# Nanobody design against a Bacillota DUF1893 protein

The target was a DUF1893 domain-containing protein from a Bacillota bacterium, possibly just one domain of it.

Target sequence: MTDSEKAKELLEKGNYTLVLVSKDQIETDSLRGVHPLLNRMGKDYSSYSAADKVIGKGAAFLYILLKIKNVSCHIISKPALEIFRHYGIHVDYEKLVEHIYNHQKDGYCPVEEATSLVETPEEALPIIYETLKKLGEK

Starting nanobody: QVQLVESGGALVQPGGSLRLSCAASGFTLNKGLVRWYRQAPGKEREWVAGMLMRLGITSYEDSVKGRFTISRDDARNTVYLQMNSLKPEDTAVYYCNVAQKTKYWGQGTQVTVSS

Backbone model:
């Protein structure tokens, strides 16, 4: 069983939003949105495979900063997929959507909106932090 | 017809201050992402600061945080970069960039910090 297959299996069996696997090393998280990735910033996960539920453009930039090169998810937005393709990252997904919408479905997820015009991971990180701070999601 | 013009670059001593301006004509700076970039000789262009205009969200590269402040004057269709506590390593050509449906670049303004 590959690291990616292990990560997918754990995600499906557990109540997790993110699973990271490298051989015998397993990390799990249940925080919402981009928080599991944000809380890991500054670390090198290049040996890890990730299983996620929903990936928007902001999260795609964070995966690049974490140096994760093997990602699977249930849902990915077109802008997120374009970012992964631009950086040569393979992502295995079940469903492709135009955008990630907010809970009320009357607009985009705030992070999806804030990163819509962002082009690099280095620019994205501070914009994501400031967006969450403005919304009270520290 | 669409134009971004940077101004305010000068020679200053270490510890000094400058305010750069980015004035737009042919379109309005009330939406999109306004950015400042800089490029020192022999180096890659690097992102410095940005403002997401609709929400007023500002962001800064770590080495300028606390020293540089981006602001706007909607009546003049202009965005500013206030640069305080300038250091020799801030020496560069500073470029304004605006991303809306398309991207627009200014021609740059030279900032030199030297004794």
């Amino acid at each position: 069983m590959t690291d990616s297959e292990k990560a997918k299996e754990l995600l499906e069996k557990g109540n997790y939003t993110l699973v990271l696997v490298s051989k015998d090393q397993i990390e799990t998280d249940s925080l919402r949105g981009v928080h599991p990735l944000l809380n890991r910033m500054g670390k090198d996960y290049s040996s890890y495979s990730a299983a996620d539920k929903v990936i928007g453009k902001g999260a795609a930039f964070l995966y690049i900063l974490l140096k994760i090169k093997n990602v699977s998810c249930h849902i990915i937005s077109k802008p997120a997929l374009e970012i992964f393709r631009h950086y040569g990252i393979h992502v295995d997904y079940e469903k492709l959507v135009e955008h990630i919408y907010n809970h009320q479905k009357d607009g985009y997820c705030p992070v999806e909106e804030a990163t819509s015009l962002v082009e690099t991971p280095e620019e994205a990180l501070p914009i994501i932090y400031e967006t969450l701070k403005k919304l009270g999601e520290k | 017809q669409v134009q971004l013009v940077e101004s305010g670059g000068a020679l200053v001593q270490p510890g000094g201050s400058l305010r750069l301006s980015c004035a737009a004509s042919g379109f309005t700076l009330n939406k999109g992402l306004v950015r400042w970039y800089r490029q020192a000789p022999g180096k890659e262009r690097e992102w410095v600061a940005g403002m997401l205009m609709r929400l007023g969200i500002t962001s800064y590269e770590d080495s300028v945080k606390g020293r540089f402040t981006i602001s706007r004057d909607d009546a003049r269709n202009t965005v500013y970069l206030q640069m305080n506590s300038l250091k020799p390593e801030d020496t560069a050509v500073y470029y304004c960039n605006v991303a809306q449906k398309t991207k627009y670049w200014g021609q740059g303004t030279q900032v030199t910090v030297s004794s």

The target site comprised helical residues P110, E113, A114, E122, E123, P126, I127, E130, T131 and K134, plus loop residues L117, V118 and E119. Numbering is sequential along each chain, not an antibody scheme. All structures and binding effects were computed by a model, not measured.

Each mutant was built on and compared with the template, the best design so far.

## 1. CDR2 and CDR3

L55->N, I57->Y and K101->L were predicted to be strongly deleterious. Binder L55 had made a backbone hydrogen bond to target K134, while I57 lay against target E130, T131 and K134. K101 had no stable contact. The mutant could not be placed reliably, so the cause stayed unclear.

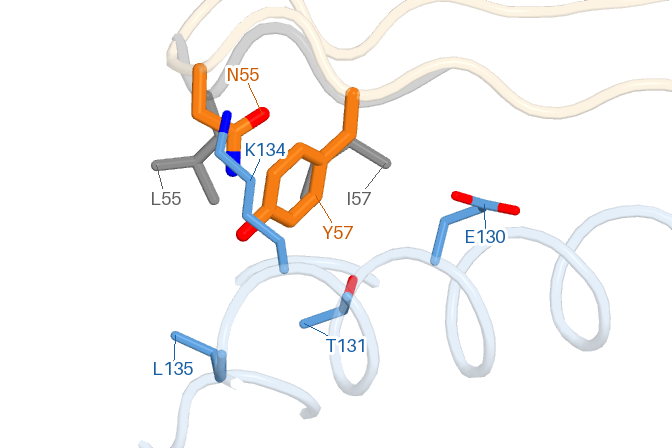
I57->Y and L55->N near target E130, T131 and K134, overlaid on the template's pose, with old side chains gray, new ones orange and target residues blue. Each close-up shows one of several predicted models, with close polar atoms joined by dashes; the description keeps to bonds found in a majority of the models.

## 2. CDR1

With G32->R, L33->H and R35->L, the modelled interaction got much weaker. Binder G32 had grazed target L117, and L33 had covered L117, V118 and I127. R35 had hydrogen-bonded to the target's L117 backbone and formed a salt bridge with E123, which leucine cannot do. No dependable pose emerged to separate these effects.

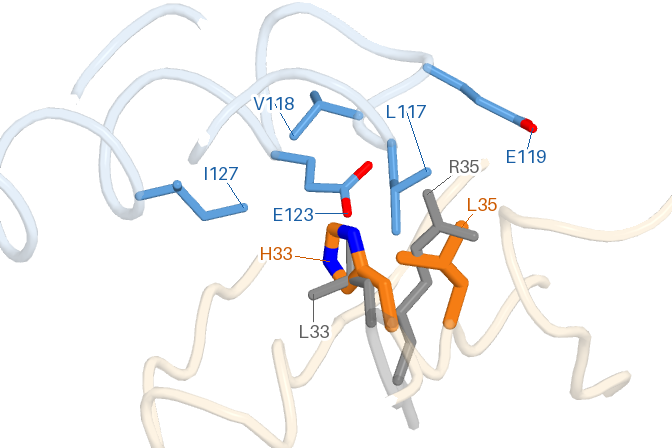
L33->H and R35->L beside target L117, V118, E123 and I127.

## 3. CDR1 and CDR2

L33->I with I57->Y came out far behind in the prediction. Both swaps altered nonpolar binder contacts, one with target L117, V118 and I127, the other with E130, T131 and K134. The new pose was uncertain. Tyrosine 57, shared with mutant 1, may have been too bulky, but was never tested alone.

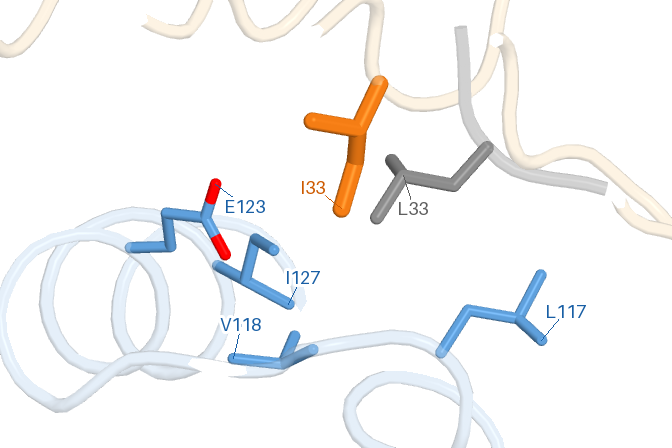
L33->I among target L117, V118, E123 and I127.

## 4. CDR2 and CDR3

The predicted effect of S59->G and A99->V was negative. Binder S59 had rested on target P126 and I127, and A99 on L117. The swaps trimmed one side chain and enlarged the other, but without a trustworthy pose neither could be blamed.

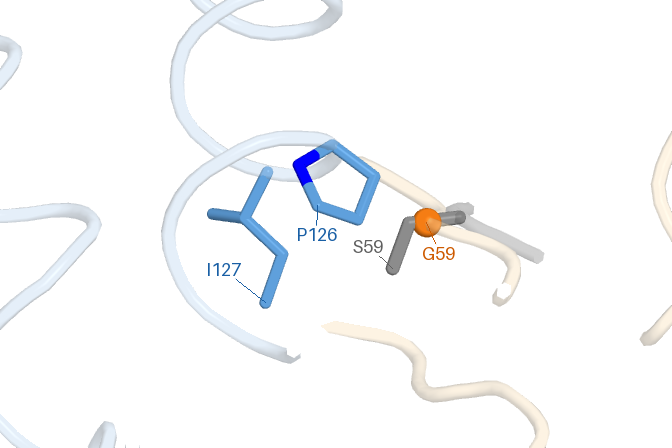
S59->G next to target P126 and I127.

## 5. CDR2 and CDR3

T58->S and K103->F were expected to reduce affinity sharply. Binder T58 had only brushed target E130, whereas K103 had formed a salt bridge with target E119. Removing that positive charge was the likelier cause, although the mutant's placement was unresolved.

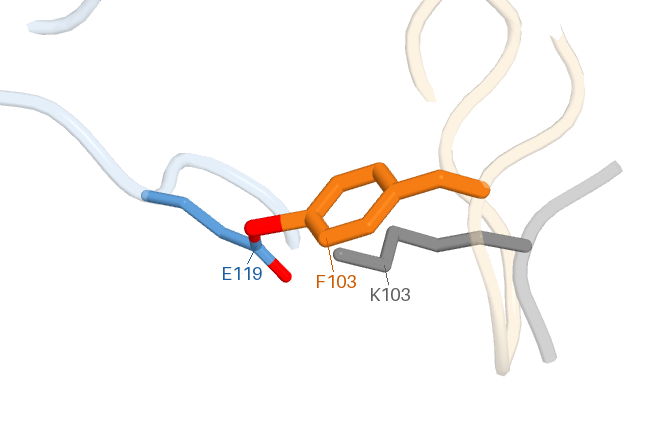
K103->F beside target E119.

## 6. CDR2 and CDR3

R54->Q, S59->Q and K103->W made the modelled interaction far weaker. They removed the binder's salt bridges from R54 to target E113 and from K103 to target E119, and put a longer polar group by P126 and I127. No reliable pose resulted. As in mutant 5, lost charge pairing may have contributed.

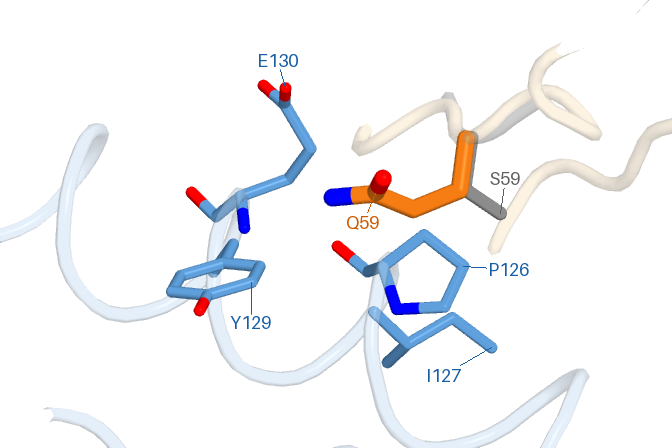
S59->Q near target P126, I127 and E130, overlaid on the template's pose.

## 7. CDR2

L55->M, G56->L and T58->V were predicted to be beneficial, and all three entered the template. Binder M55 settled against target E113 and A114, where L55 had instead offered a backbone hydrogen bond to K134. Positions 56 and 58 stayed marginal to target K134 and E130. The flexible methionine's packing perhaps outweighed the accompanying loss of the salt bridge from binder R54 to E113.

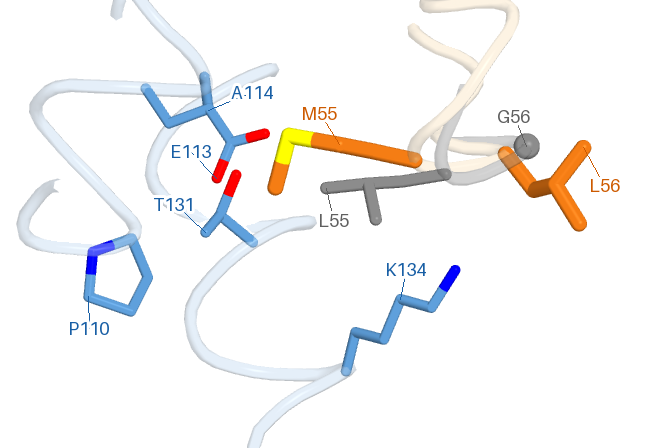
L55->M and G56->L near target E113, A114 and K134.

## 8. CDR2 and CDR3

S59->G with A99->T came out ahead in the prediction, and both were kept. Binder S59 had leaned on target P126, while glycine only skimmed P126 and I127. Position 99 remained in faint contact with target L117. Binder R35 gained packing against target E123, but the local contacts did not explain the improvement. Mutant 4 had also carried G59, with a different partner swap and template, so context evidently mattered.

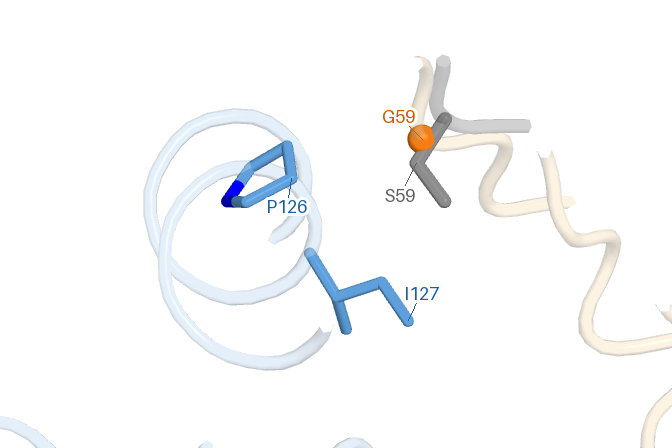
S59->G beside target P126 and I127.

## 9. CDR2 and CDR3

For I57->L and Q100->F, the predicted effect was strongly negative. Binder L57 kept target E130 and K134 but lost T131, and binder L33 lost target V118. F100, like the glutamine before it, hardly reached target L117. Isoleucine's branching near the backbone may have fitted this helix better, though the swaps were not separated.

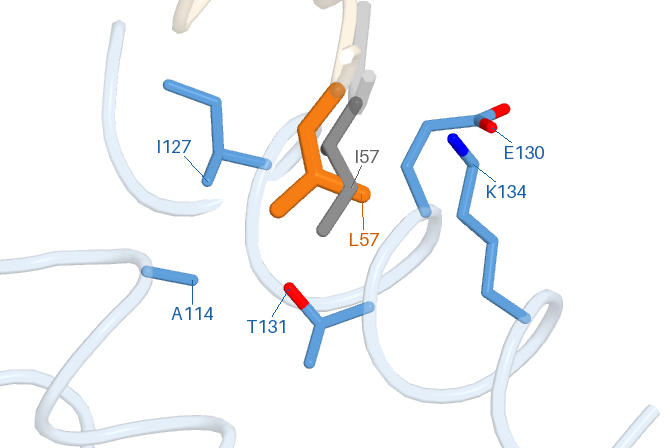
I57->L against target E130, T131 and K134.

## 10. CDR1 and CDR2

G32->L and L52->F were expected to reduce affinity greatly. Binder G32 had sat at the edge of target L117, and L52 against the small A114. Both swaps added bulk, so crowding was plausible, but the model gave no firm pose to confirm it.

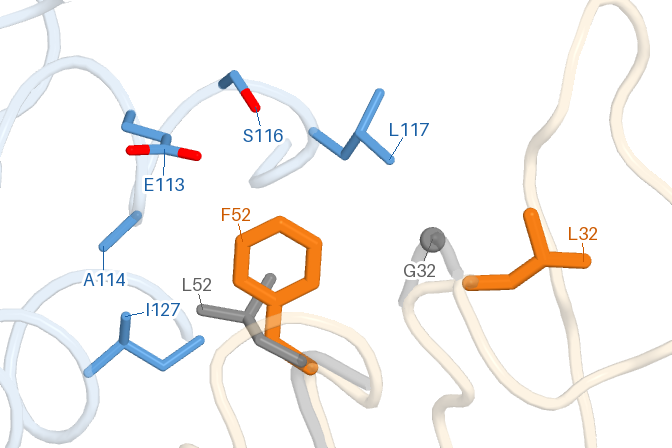
L52->F and G32->L near target A114 and L117.

## 11. CDR1 and CDR2

The modelled interaction got stronger with L33->Y and G59->V, which both joined the template. Binder L33 had by now contacted only target L117 and V118. Tyrosine kept those, reached I127 and E123, and hydrogen-bonded to E123, a good match for a nonpolar patch with an acidic rim. Binder V59 sat firmly on target P126 and I127, which glycine had only skimmed.

These gains apparently outweighed two losses: binder W47's contact with P126, and a backbone hydrogen bond to target K134 that binder M55 had made in the preceding template.

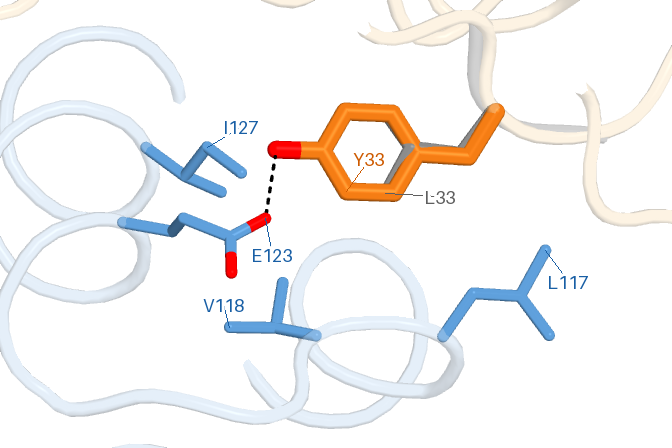
L33->Y among target L117, V118, E123 and I127.

## 12. CDR2

M55->R, L56->A and V58->L came out behind in the prediction. Binder R55 traded methionine's packing against target E113 and A114 for a salt bridge to E113 and a backbone hydrogen bond to K134. Binder R54 also regained its bridge to E113, while I57 lost target T131, and positions 56 and 58 stayed peripheral. Exposed salt bridges seemingly could not replace the lost packing.

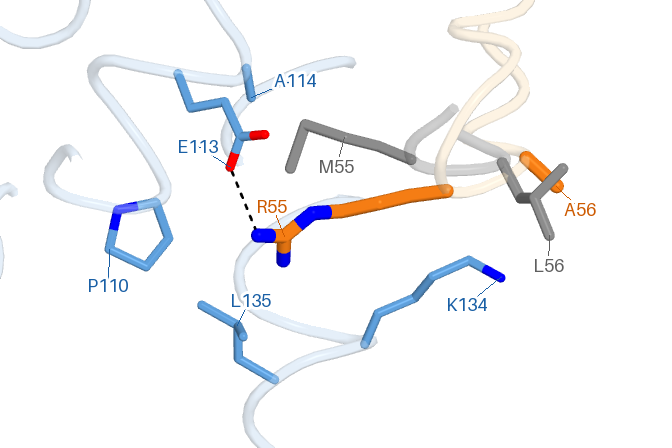
M55->R and L56->A near target E113, A114 and K134.

## 13. CDR1 and CDR2

Y33->T with I57->Q was predicted to be highly deleterious, and its pose was uncertain. Threonine was probably too short to reproduce binder Y33's broad coverage and hydrogen bond to target E123. Glutamine put a polar group where binder I57 had lain against target T131 and K134.

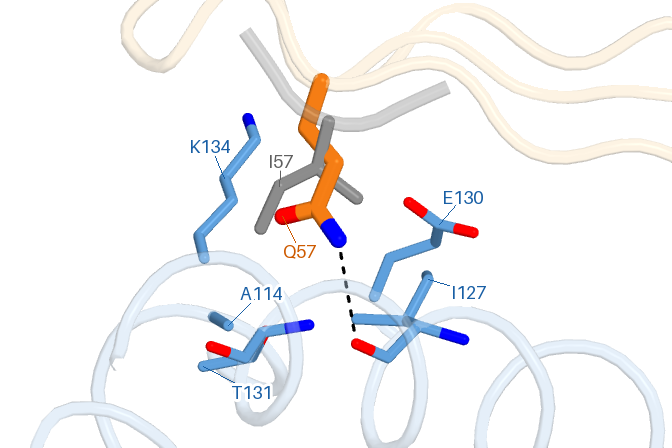
I57->Q near target E130, T131 and K134.

## 14. All three CDRs

G32->F, V59->P and Q100->Y had a large negative predicted effect. Binder P59 preserved valine's contacts with target P126 and I127, and binder W47 regained P126. Neither new aromatic residue kept its predecessor's light touch on target L117. These small changes did not explain the drop, though proline may have strained the backbone.

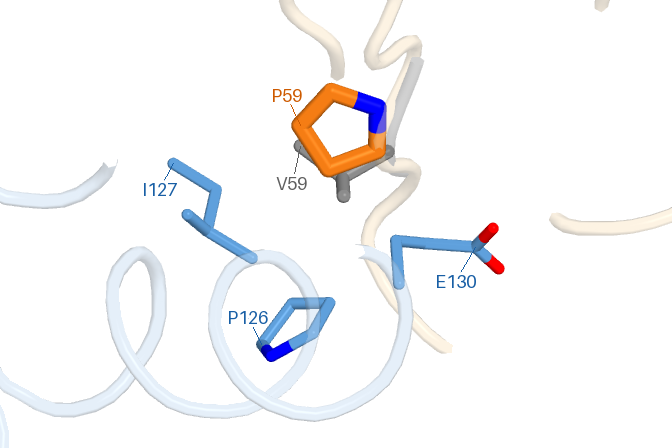
V59->P beside target P126 and I127.

## 15. CDR1 and CDR2

Y33->D and L56->P were expected to reduce affinity substantially. Binder D33 retained only target L117, losing V118, I127 and E123, and brought negative charge near that glutamate. Binder M55 lost target A114, and I57 lost K134. A new backbone hydrogen bond from binder P56 to K134, and W47's return to target P126, apparently could not compensate.

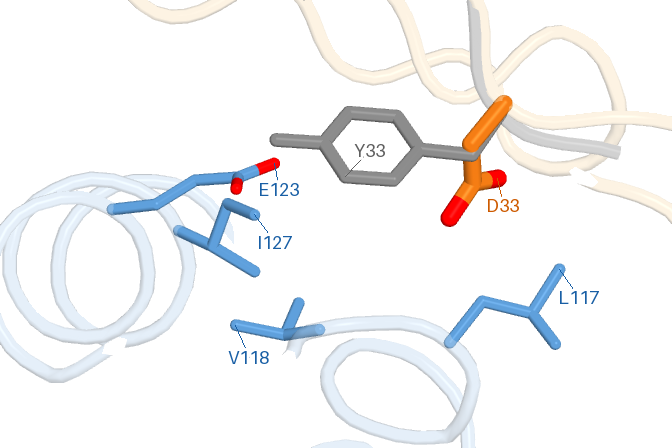
Y33->D among target L117, V118, E123 and I127.

## 16. CDR2

With M55->D and L56->V, the modelled interaction got weaker. Binder D55 gave up packing against target E113 and A114 for a backbone hydrogen bond to K134, while position 56 still only grazed K134. Repulsion from E113 was possible, but the positively charged R55 mutant had also trailed, suggesting lost packing as the common cause.

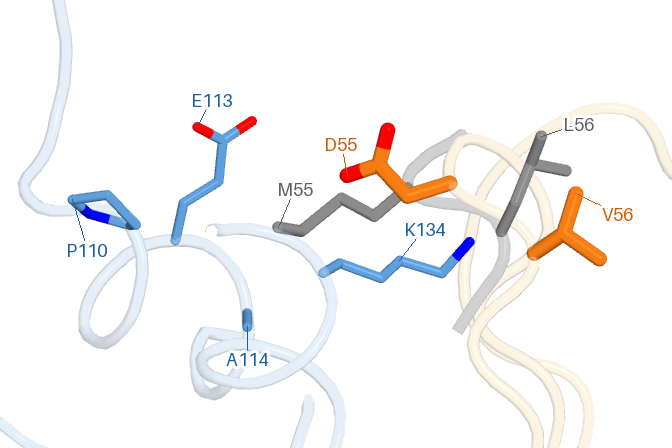
M55->D and L56->V near target E113, A114 and K134.

## The final design

Mutant 11 was the best overall, far ahead of the start in the prediction and with a confidently modelled interface. It carried L33->Y, L55->M, G56->L, T58->V, S59->V (by way of glycine) and A99->T.

Final nanobody: QVQLVESGGALVQPGGSLRLSCAASGFTLNKGYVRWYRQAPGKEREWVAGMLMRMLIVVYEDSVKGRFTISRDDARNTVYLQMNSLKPEDTAVYYCNVTQKTKYWGQGTQVTVSS

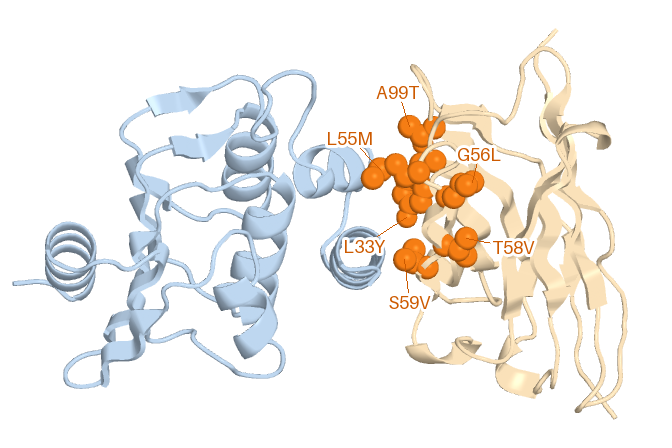
The final complex, with the target pale blue, the binder pale orange and side chains that differ from the start as orange spheres.

## What this target wants

The predictions favored close nonpolar packing flanked by polar anchors, although swaps always came in groups, so individual preferences remain inferences. At binder position 33, they favored tyrosine, spanning target L117, V118 and I127 and hydrogen-bonding to E123. In CDR2, they favored medium-sized nonpolar side chains: L52 on target A114, M55 on E113 and A114, I57 on T131 and K134, and V59 on P126 and I127.

The best predicted designs kept binder R35, paired with target E123 and the L117 backbone, and binder K103, paired with target E119. Framework W47 also rested against E123. The salt bridge from binder R54 to target E113 appeared dispensable.

The predictions disfavored mutants with short polar residues at binder position 33, either charge at 55, replacements for I57, or neutral residues at 35 or 103. Mutants adding bulk at 32, 52 or 100, or proline at 56 or 59, also fared poorly in the model.